Target, the tRNA threonylcarbamoyladenosine biosynthesis protein TsaE from a Deltaproteobacteria bacterium: MLNTVQLELFGLEDTHRLGRLLGQSAQDGDVLALDGPLGAGKTSLTQGLAAGLGVPGRVLSPTFAMVMVHEGGRLPLVHADLYRVGDPSELDELGWDEHVAGGGVVAVEWAGRFPGALPKDHLALRLDGLGDSRDVVLESTGPRGARWATAVLNGWRAGE

Starting design, a 63-residue minibinder: PFPYTPENNDLVQKAANLAFEYLDKNGRDGEVTEEEVEKIRDALEKSKTVEDTERYMREAFGL

Co-folded model of the target and the binder:
């Protein structure tokens, strides 16, 4: 059964806070699907996630290499951006299934471009909105995604 | 196309760091343009070492 939750973010600080909660609660094997229009905050959210994992440094979307692994935190962060992927054969050339299954936390920007590329059990996060606020929809597709969403929402609602 | 592998992650990270240096030098936040993405990919495709990546990126972006 899908679990759908809506949140509202006010400014970049809220985007980073949501990301931090995702990173702090992430477990090995968790997969996050990030979608939303260009400029919606997907990479800013991923920077928060990296910070919540304790990954040092700044995060740039890896559009030029499609995948980058960030080390140094509590778990490795596999950061992928599918914006420039032309077709599924390019995912095969990347060894995509191995990256997604290989441990750590996986964050996939533009995941909706290839919905079959993700494990069935993941957390989907869609960002949308204009101006100072963003609407967030979290959808879990299995037990791992549901656990992750619940942990994030508990922290969010507690003001953490 | 540049295929990411665990063996070349250090090259990708070096390229990302230099892209941030370029953006900072030019007073820009956010993302590189599509033209800049292609320059980064070209530099990475030519690279065998992190030192290659540094050299090619600095040449491509005037750093």
């Amino acid at each position: 059964m899908l679990n759908t939750v809506q949140l509202e973010l006010f400014g970049l600080e809220d985007t980073h806070r949501l990301g931090r909660l995702l990173g702090q609660s992430a477990q090995d094997g968790d997969v996050l699907a990030l979608d939303g229009p260009l400029g919606a905050g997907k990479t800013s959210l991923t920077q928060g996630l990296a910070a919540g994992l304790g990954v040092p440094g700044r995060v740039l979307s890896p559009t030029f290499a499609m995948v980058m692994v960030h080390e140094g935190g509590r778990l490795p962060l596999v950061h992928a951006d599918l914006y420039r992927v032309g077709d599924p054969s390019e995912l095969d050339e990347l060894g995509w299934d191995e990256h997604v299954a290989g441990g750590g936390v996986v964050a996939v920007e533009w995941a909706g471009r290839f919905p079959g590329a993700l494990p069935k059990d993941h957390l989907a996060l869609r960002l949308d909105g204009l101006g100072d606020s963003r609407d967030v929809v979290l959808e879990s597709t299995g037990p791992r995604g549901a656990r992750w969403a619940t942990a994030v929402l508990n922290g969010w609602r507690a003001g953490e | 196309p540049f295929p990411y592998t665990p063996e070349n992650n250090d090259l990708v990270q070096k390229a990302a760091n230099l892209a941030f240096e370029y953006l900072d030098k030019n007073g820009r936040d956010g993302e590189v343009t599509e033209e800049e993405v292609e320059k980064i990919r070209d530099a990475l495709e030519k690279s065998k070492t992190v030192e290659d990546t540094e050299r090619y990126m600095r040449e491509a972006f005037g750093l």

The site centred on an exposed stretch of TsaE from Arg58 to Val69, a loop running into a strand. The binder's first helix lay against target Leu60, Phe64 and Met68, its second helix met target Phe64 and Arg84, and its N-terminal loop reached target Ala65, Val67 and His99.

All structures and mutation effects here were computed, not measured. Each variant was made by mutating the parent, the best binder up to that point.

## Tyr4 to Val

Mutating Tyr4 to Val was predicted to hurt binding. The tyrosine, in the N-terminal loop, had rested against target Val67 and His99, and the variant could not be placed reliably. A short, branched valine probably lacked the ring's reach. Tyr4 stayed.

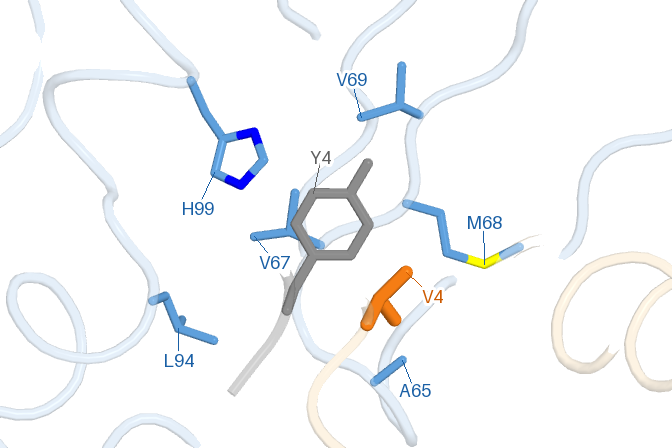
Tyr4 (gray) to Val (orange), with target residues including Val67 and His99 in blue. These views use one predicted model apiece and draw its polar contacts as dashes; only those that persist from model to model count as bonds in the text.

## Pro3 to Met

The Pro3 to Met variant was predicted to bind far more tightly than the parent. Proline had made no steady contact, whereas methionine leaned on target Glu93, although binder Phe2 left target Ala65. The flexible side chain plausibly covered the glutamate's nonpolar stem, and removing proline may also have freed the loop. This became the parent.

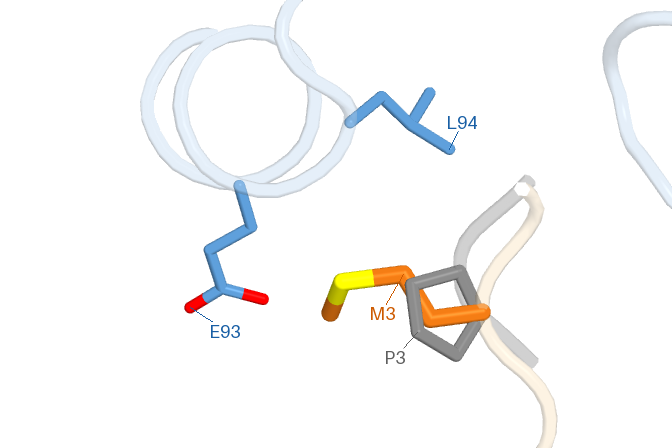
Pro3 to Met, beside target Glu93 and Leu94.

## Asn9 to Glu

After Asn9 to Glu, the modelled interface was much less stable. From the first helix, asparagine had touched target Val69 and hydrogen-bonded to its backbone; with glutamate, no dependable pose emerged. A charged side chain unable to donate a hydrogen bond may have suited that strand poorly. The mutation was dropped.

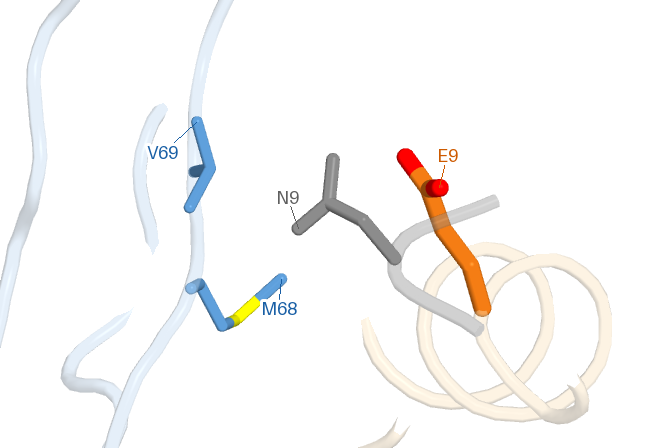
Asn9 to Glu, near target Met68 and Val69.

## Arg41 to Leu

With Arg41 to Leu, the binder's predicted grip was far worse. The second-helix arginine had lain against target Phe64 and hydrogen-bonded to its backbone. Leucine's side chain cannot form that bond, which may explain why the variant had no clear placement. Arg41 was retained.

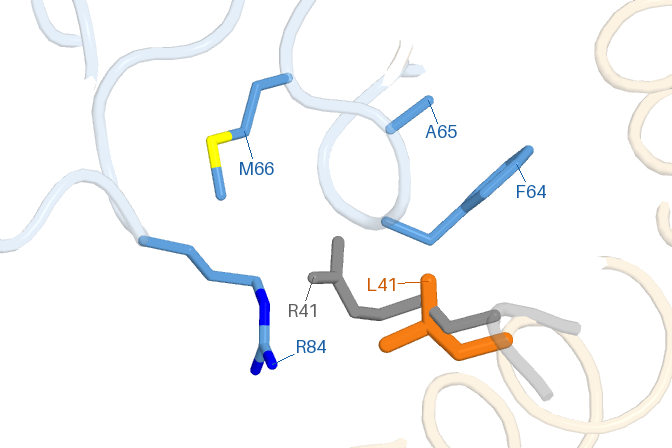
Arg41 to Leu, with target Phe64 and Arg84.

## Gln13 to Arg

Gln13 to Arg seemed, in the prediction, to hurt binding. This first-helix position still touched target Met68, but traded a hydrogen bond to the backbone of target Val69 for one to His70. Binder Phe2 also regained target Ala65. The exchange apparently did not pay, and the parent stood.

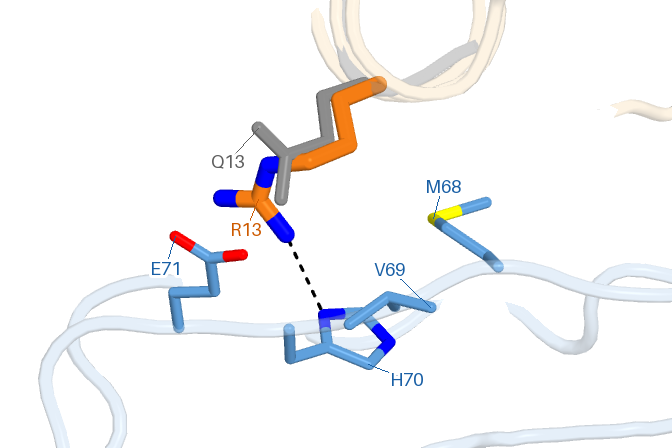
Gln13 to Arg, alongside target Met68, Val69 and His70.

## Ala16 to Ile and Glu31 to Ser

The variant combining Ala16 to Ile with Glu31 to Ser was expected to bind much less tightly. Ala16, in the first helix, had touched target Met68, while Glu31, between the helices, had no regular partner. With no trustworthy pose for the variant, the contacts could not single out a cause. The pair was discarded.

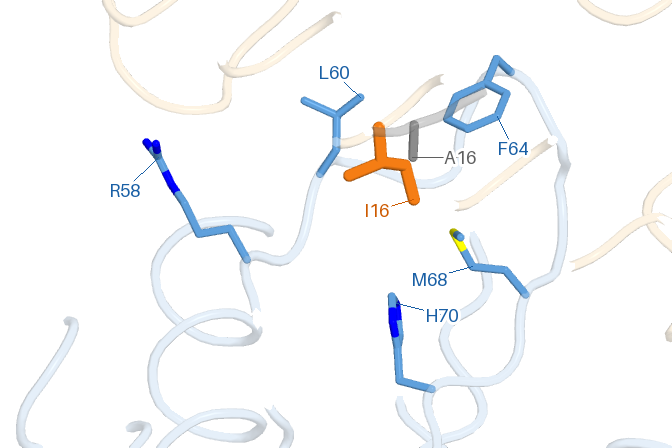
Ala16 to Ile, among target Leu60, Phe64 and Met68.

## Ala15 to Ile and Ala16 to Ile

After Ala15 to Ile and Ala16 to Ile, the computed interface was more stable. Ala15 had only grazed target Phe64, but Ile15 packed against it, and Ile16 reached target Leu60 as well as Met68. The larger side chains plausibly filled space over this hydrophobic patch.

Nearby, binder Phe2 gained target Phe64 and Ala65, and binder Tyr4 formed a backbone-to-backbone hydrogen bond with that alanine. Binder Pro6 and Asn9 lost target His99 and Val69, respectively. Both isoleucines were carried forward. Since Ile16 also appeared in the previous variant, the accompanying mutation evidently mattered.

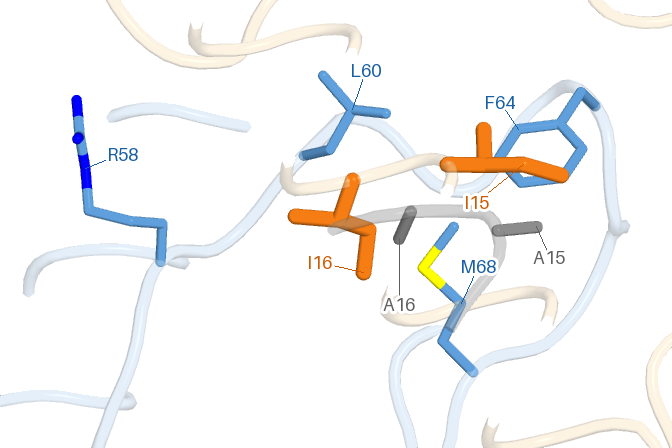
Ala15 to Ile and Ala16 to Ile, with target Leu60, Phe64 and Met68.

## Asp24 to Trp and Gly30 to Asn

With Asp24 to Trp and Gly30 to Asn, the modelled grip was far worse. First-helix Asp24 had formed a salt bridge with target Arg58, and the loop backbone at Gly30 had hydrogen-bonded to that of target Ser61. The variant's pose was uncertain. Losing either the charge or glycine's flexibility could have been responsible, and neither mutation was kept.

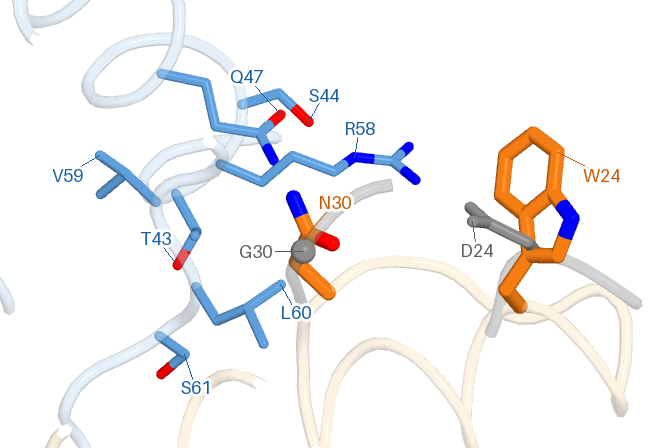
Asp24 to Trp and Gly30 to Asn, near target Arg58 and Ser61.

## Ile15 to Leu and Asp24 to Tyr

Ile15 to Leu with Asp24 to Tyr was predicted to hurt binding badly, and gave no reliable pose. The pair reshaped the side chain on target Phe64 and again removed the acid facing target Arg58. That repetition suggested the salt bridge mattered, though Asp24 was never mutated alone. The parent remained.

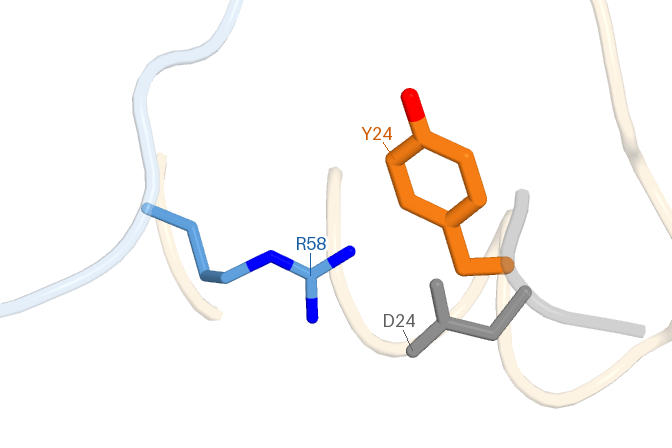
Asp24 to Tyr, laid onto the parent's pose beside target Arg58.

## Tyr4 to Leu and Val32 to Ser

The Tyr4 to Leu, Val32 to Ser variant was computed to bind far less tightly. Tyr4 had covered target Val67, Met68 and Val69, while loop residue Val32 had brushed target Leu60 and Ser61. Both mutations removed nonpolar surface, a possible cause, but the variant could not be positioned with confidence. It was set aside.

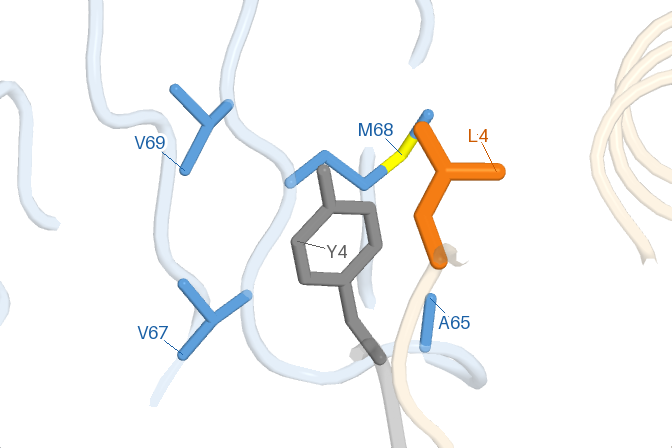
Tyr4 to Leu, by target Val67, Met68 and Val69.

## Met3 to Phe and Ile15 to Ala

After Met3 to Phe and Ile15 to Ala, the predicted interface was much less stable. Phe3 kept target Glu93 and Leu94 but lost Met66, and Ala15 no longer held target Phe64. Binder Tyr4 also lost its backbone bond. Gains elsewhere, including binder Val12 and Ile16 meeting target Phe64, apparently could not compensate. Met3 and Ile15 stayed.

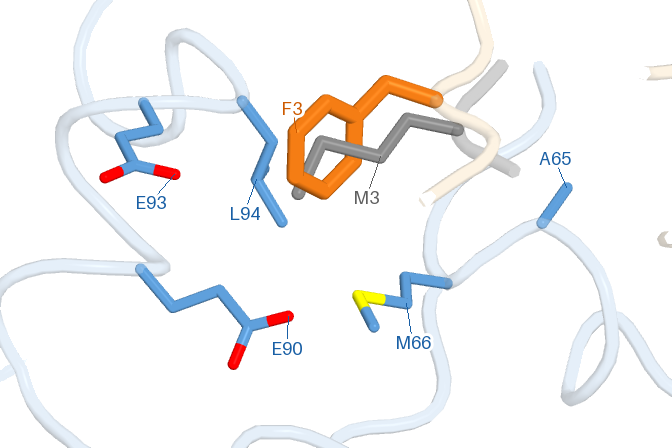
Met3 to Phe, among target Met66, Glu93 and Leu94.

## Tyr4 to Trp and Phe20 to Leu

With Tyr4 to Trp and Phe20 to Leu, the binder was expected to grip far worse. Tryptophan preserved tyrosine's contacts and added target His99. In the first helix, Leu20 kept target Arg58 and Leu60 but lost Val59, while binder Ala19 and Gly30 let go of target Leu60 and Ser61, respectively. Loosening along this target loop may have been the cost, though either mutation could have caused it. Both were dropped.

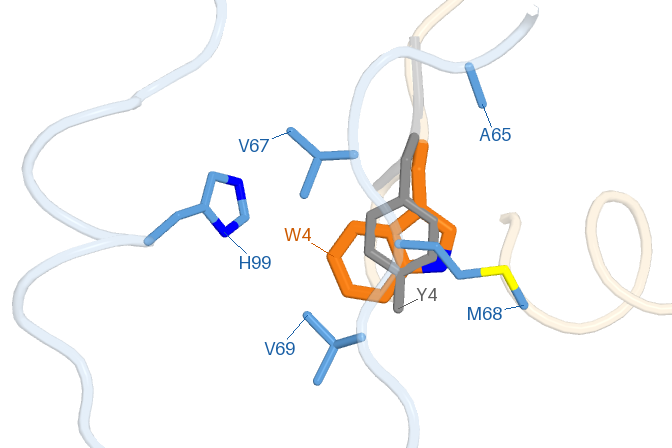
Tyr4 to Trp, with target Val67, Val69 and His99.

## Phe2 to Tyr and Leu44 to Val

Phe2 to Tyr with Leu44 to Val sharply hurt predicted binding. Phe2 in the loop and Leu44 in the second helix had both pressed on target Phe64, and the variant found no convincing pose. An added hydroxyl or a shortened side chain may have spoiled the nonpolar enclosure of that ring. The parent was unchanged.

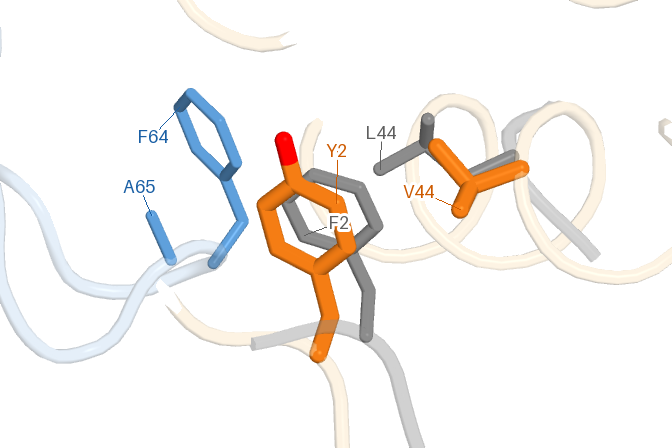
Phe2 to Tyr and Leu44 to Val, around target Phe64 and Ala65.

## Gly30 to Ile

The Gly30 to Ile variant was predicted to bind much less tightly. Isoleucine reached target Thr43, Ser44 and Gln47, but the backbone bond to target Ser61 disappeared. Binder Glu31 also lost target Thr43, and binder Glu34 no longer packed against target Tyr83. Glycine probably allowed a close approach or loop shape that larger residues could not, and it was retained.

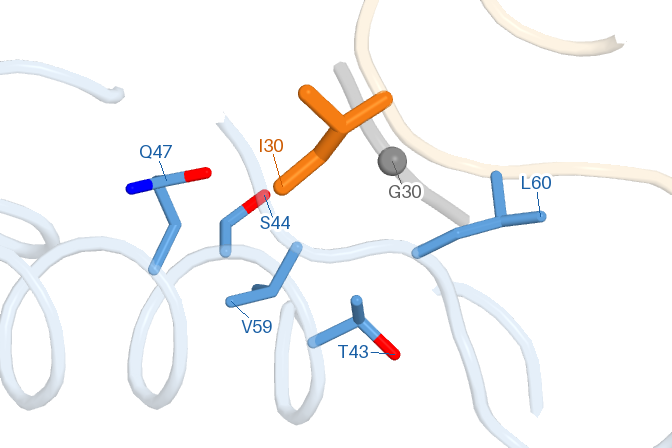
Gly30 to Ile, near target Thr43, Ser44 and Gln47.

## Pro1 to Gly and Val32 to Leu

After Pro1 to Gly and Val32 to Leu, the modelled interface was more stable. Position 1 had no lasting contact before or after, while Leu32 settled against target Leu60, which valine had only skimmed. Leucine's extra reach was a plausible explanation, although a contribution from the freer terminus could not be excluded. Both mutations entered the parent.

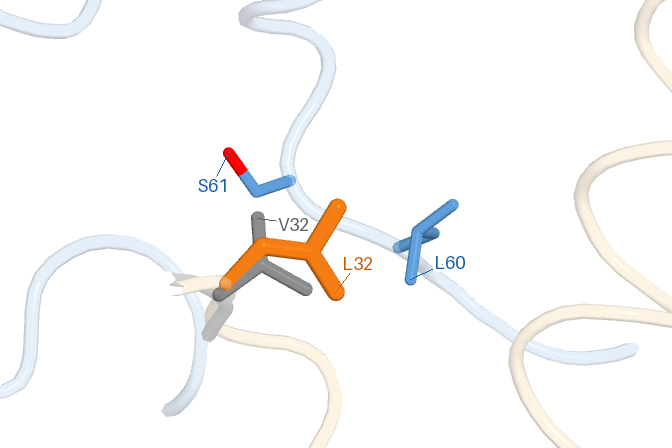
Val32 to Leu, beside target Leu60 and Ser61.

## Phe2 to Tyr and Met3 to Phe

With Phe2 to Tyr and Met3 to Phe, the computed grip was far worse. Tyr2 left target Phe64 and Ala65, and Phe3 kept target Met66 and Leu94 but lost Glu90 and Glu93. Binder Tyr4 again lost its backbone bond. The bulkier pair seemingly unseated the N-terminal loop, outweighing new contacts from binder Asp29 and Glu31. Neither mutation was kept.

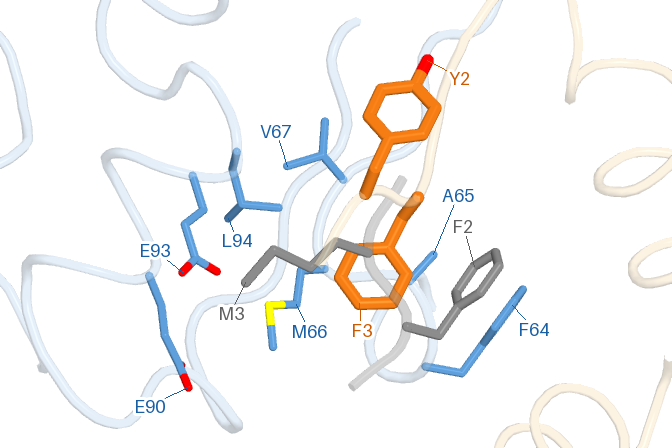
Phe2 to Tyr and Met3 to Phe, with target Phe64, Met66 and Leu94.

## What the predictions favored

The best design carried Pro1 to Gly, Pro3 to Met, Ala15 to Ile, Ala16 to Ile and Val32 to Leu, and was predicted to bind far better than the start.

Final design: GFMYTPENNDLVQKIINLAFEYLDKNGRDGELTEEEVEKIRDALEKSKTVEDTERYMREAFGL

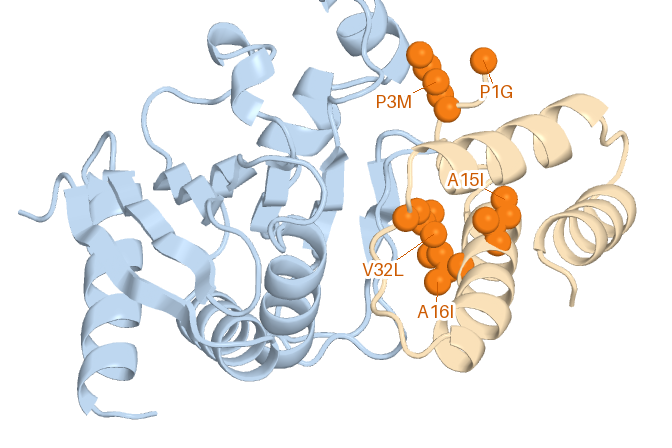
The final complex, with the target pale blue, the binder pale orange and the mutated side chains as orange spheres.

The predictions favored hydrophobic cover over target Phe64, supplied by binder Phe2, Ile15, Val37, Ile40 and Leu44, and over target Leu60, supplied by binder Ile16, Ala19, Phe20 and Leu32. In the binder's N-terminal loop, they preferred a flexible methionine at position 3, reaching target Met66 and the helix around Glu93, and a tyrosine at position 4 along the target strand.

Polar contacts framed this core. Binder Asp24 and Glu38 paired with target Arg58 and Arg84, while binder Tyr4, Gly30 and Arg41 hydrogen-bonded to the target backbone.

Single mutations argued against Val4, Glu9, Arg13, Ile30 and Leu41 in the binder. Paired mutations cast less certain doubt on Tyr2, Phe3 and aromatic replacements for Asp24. Overall, the predictions favored extending aliphatic side chains toward the target's nonpolar surface while preserving the salt bridges and the backbone hydrogen bonds of both binder loops.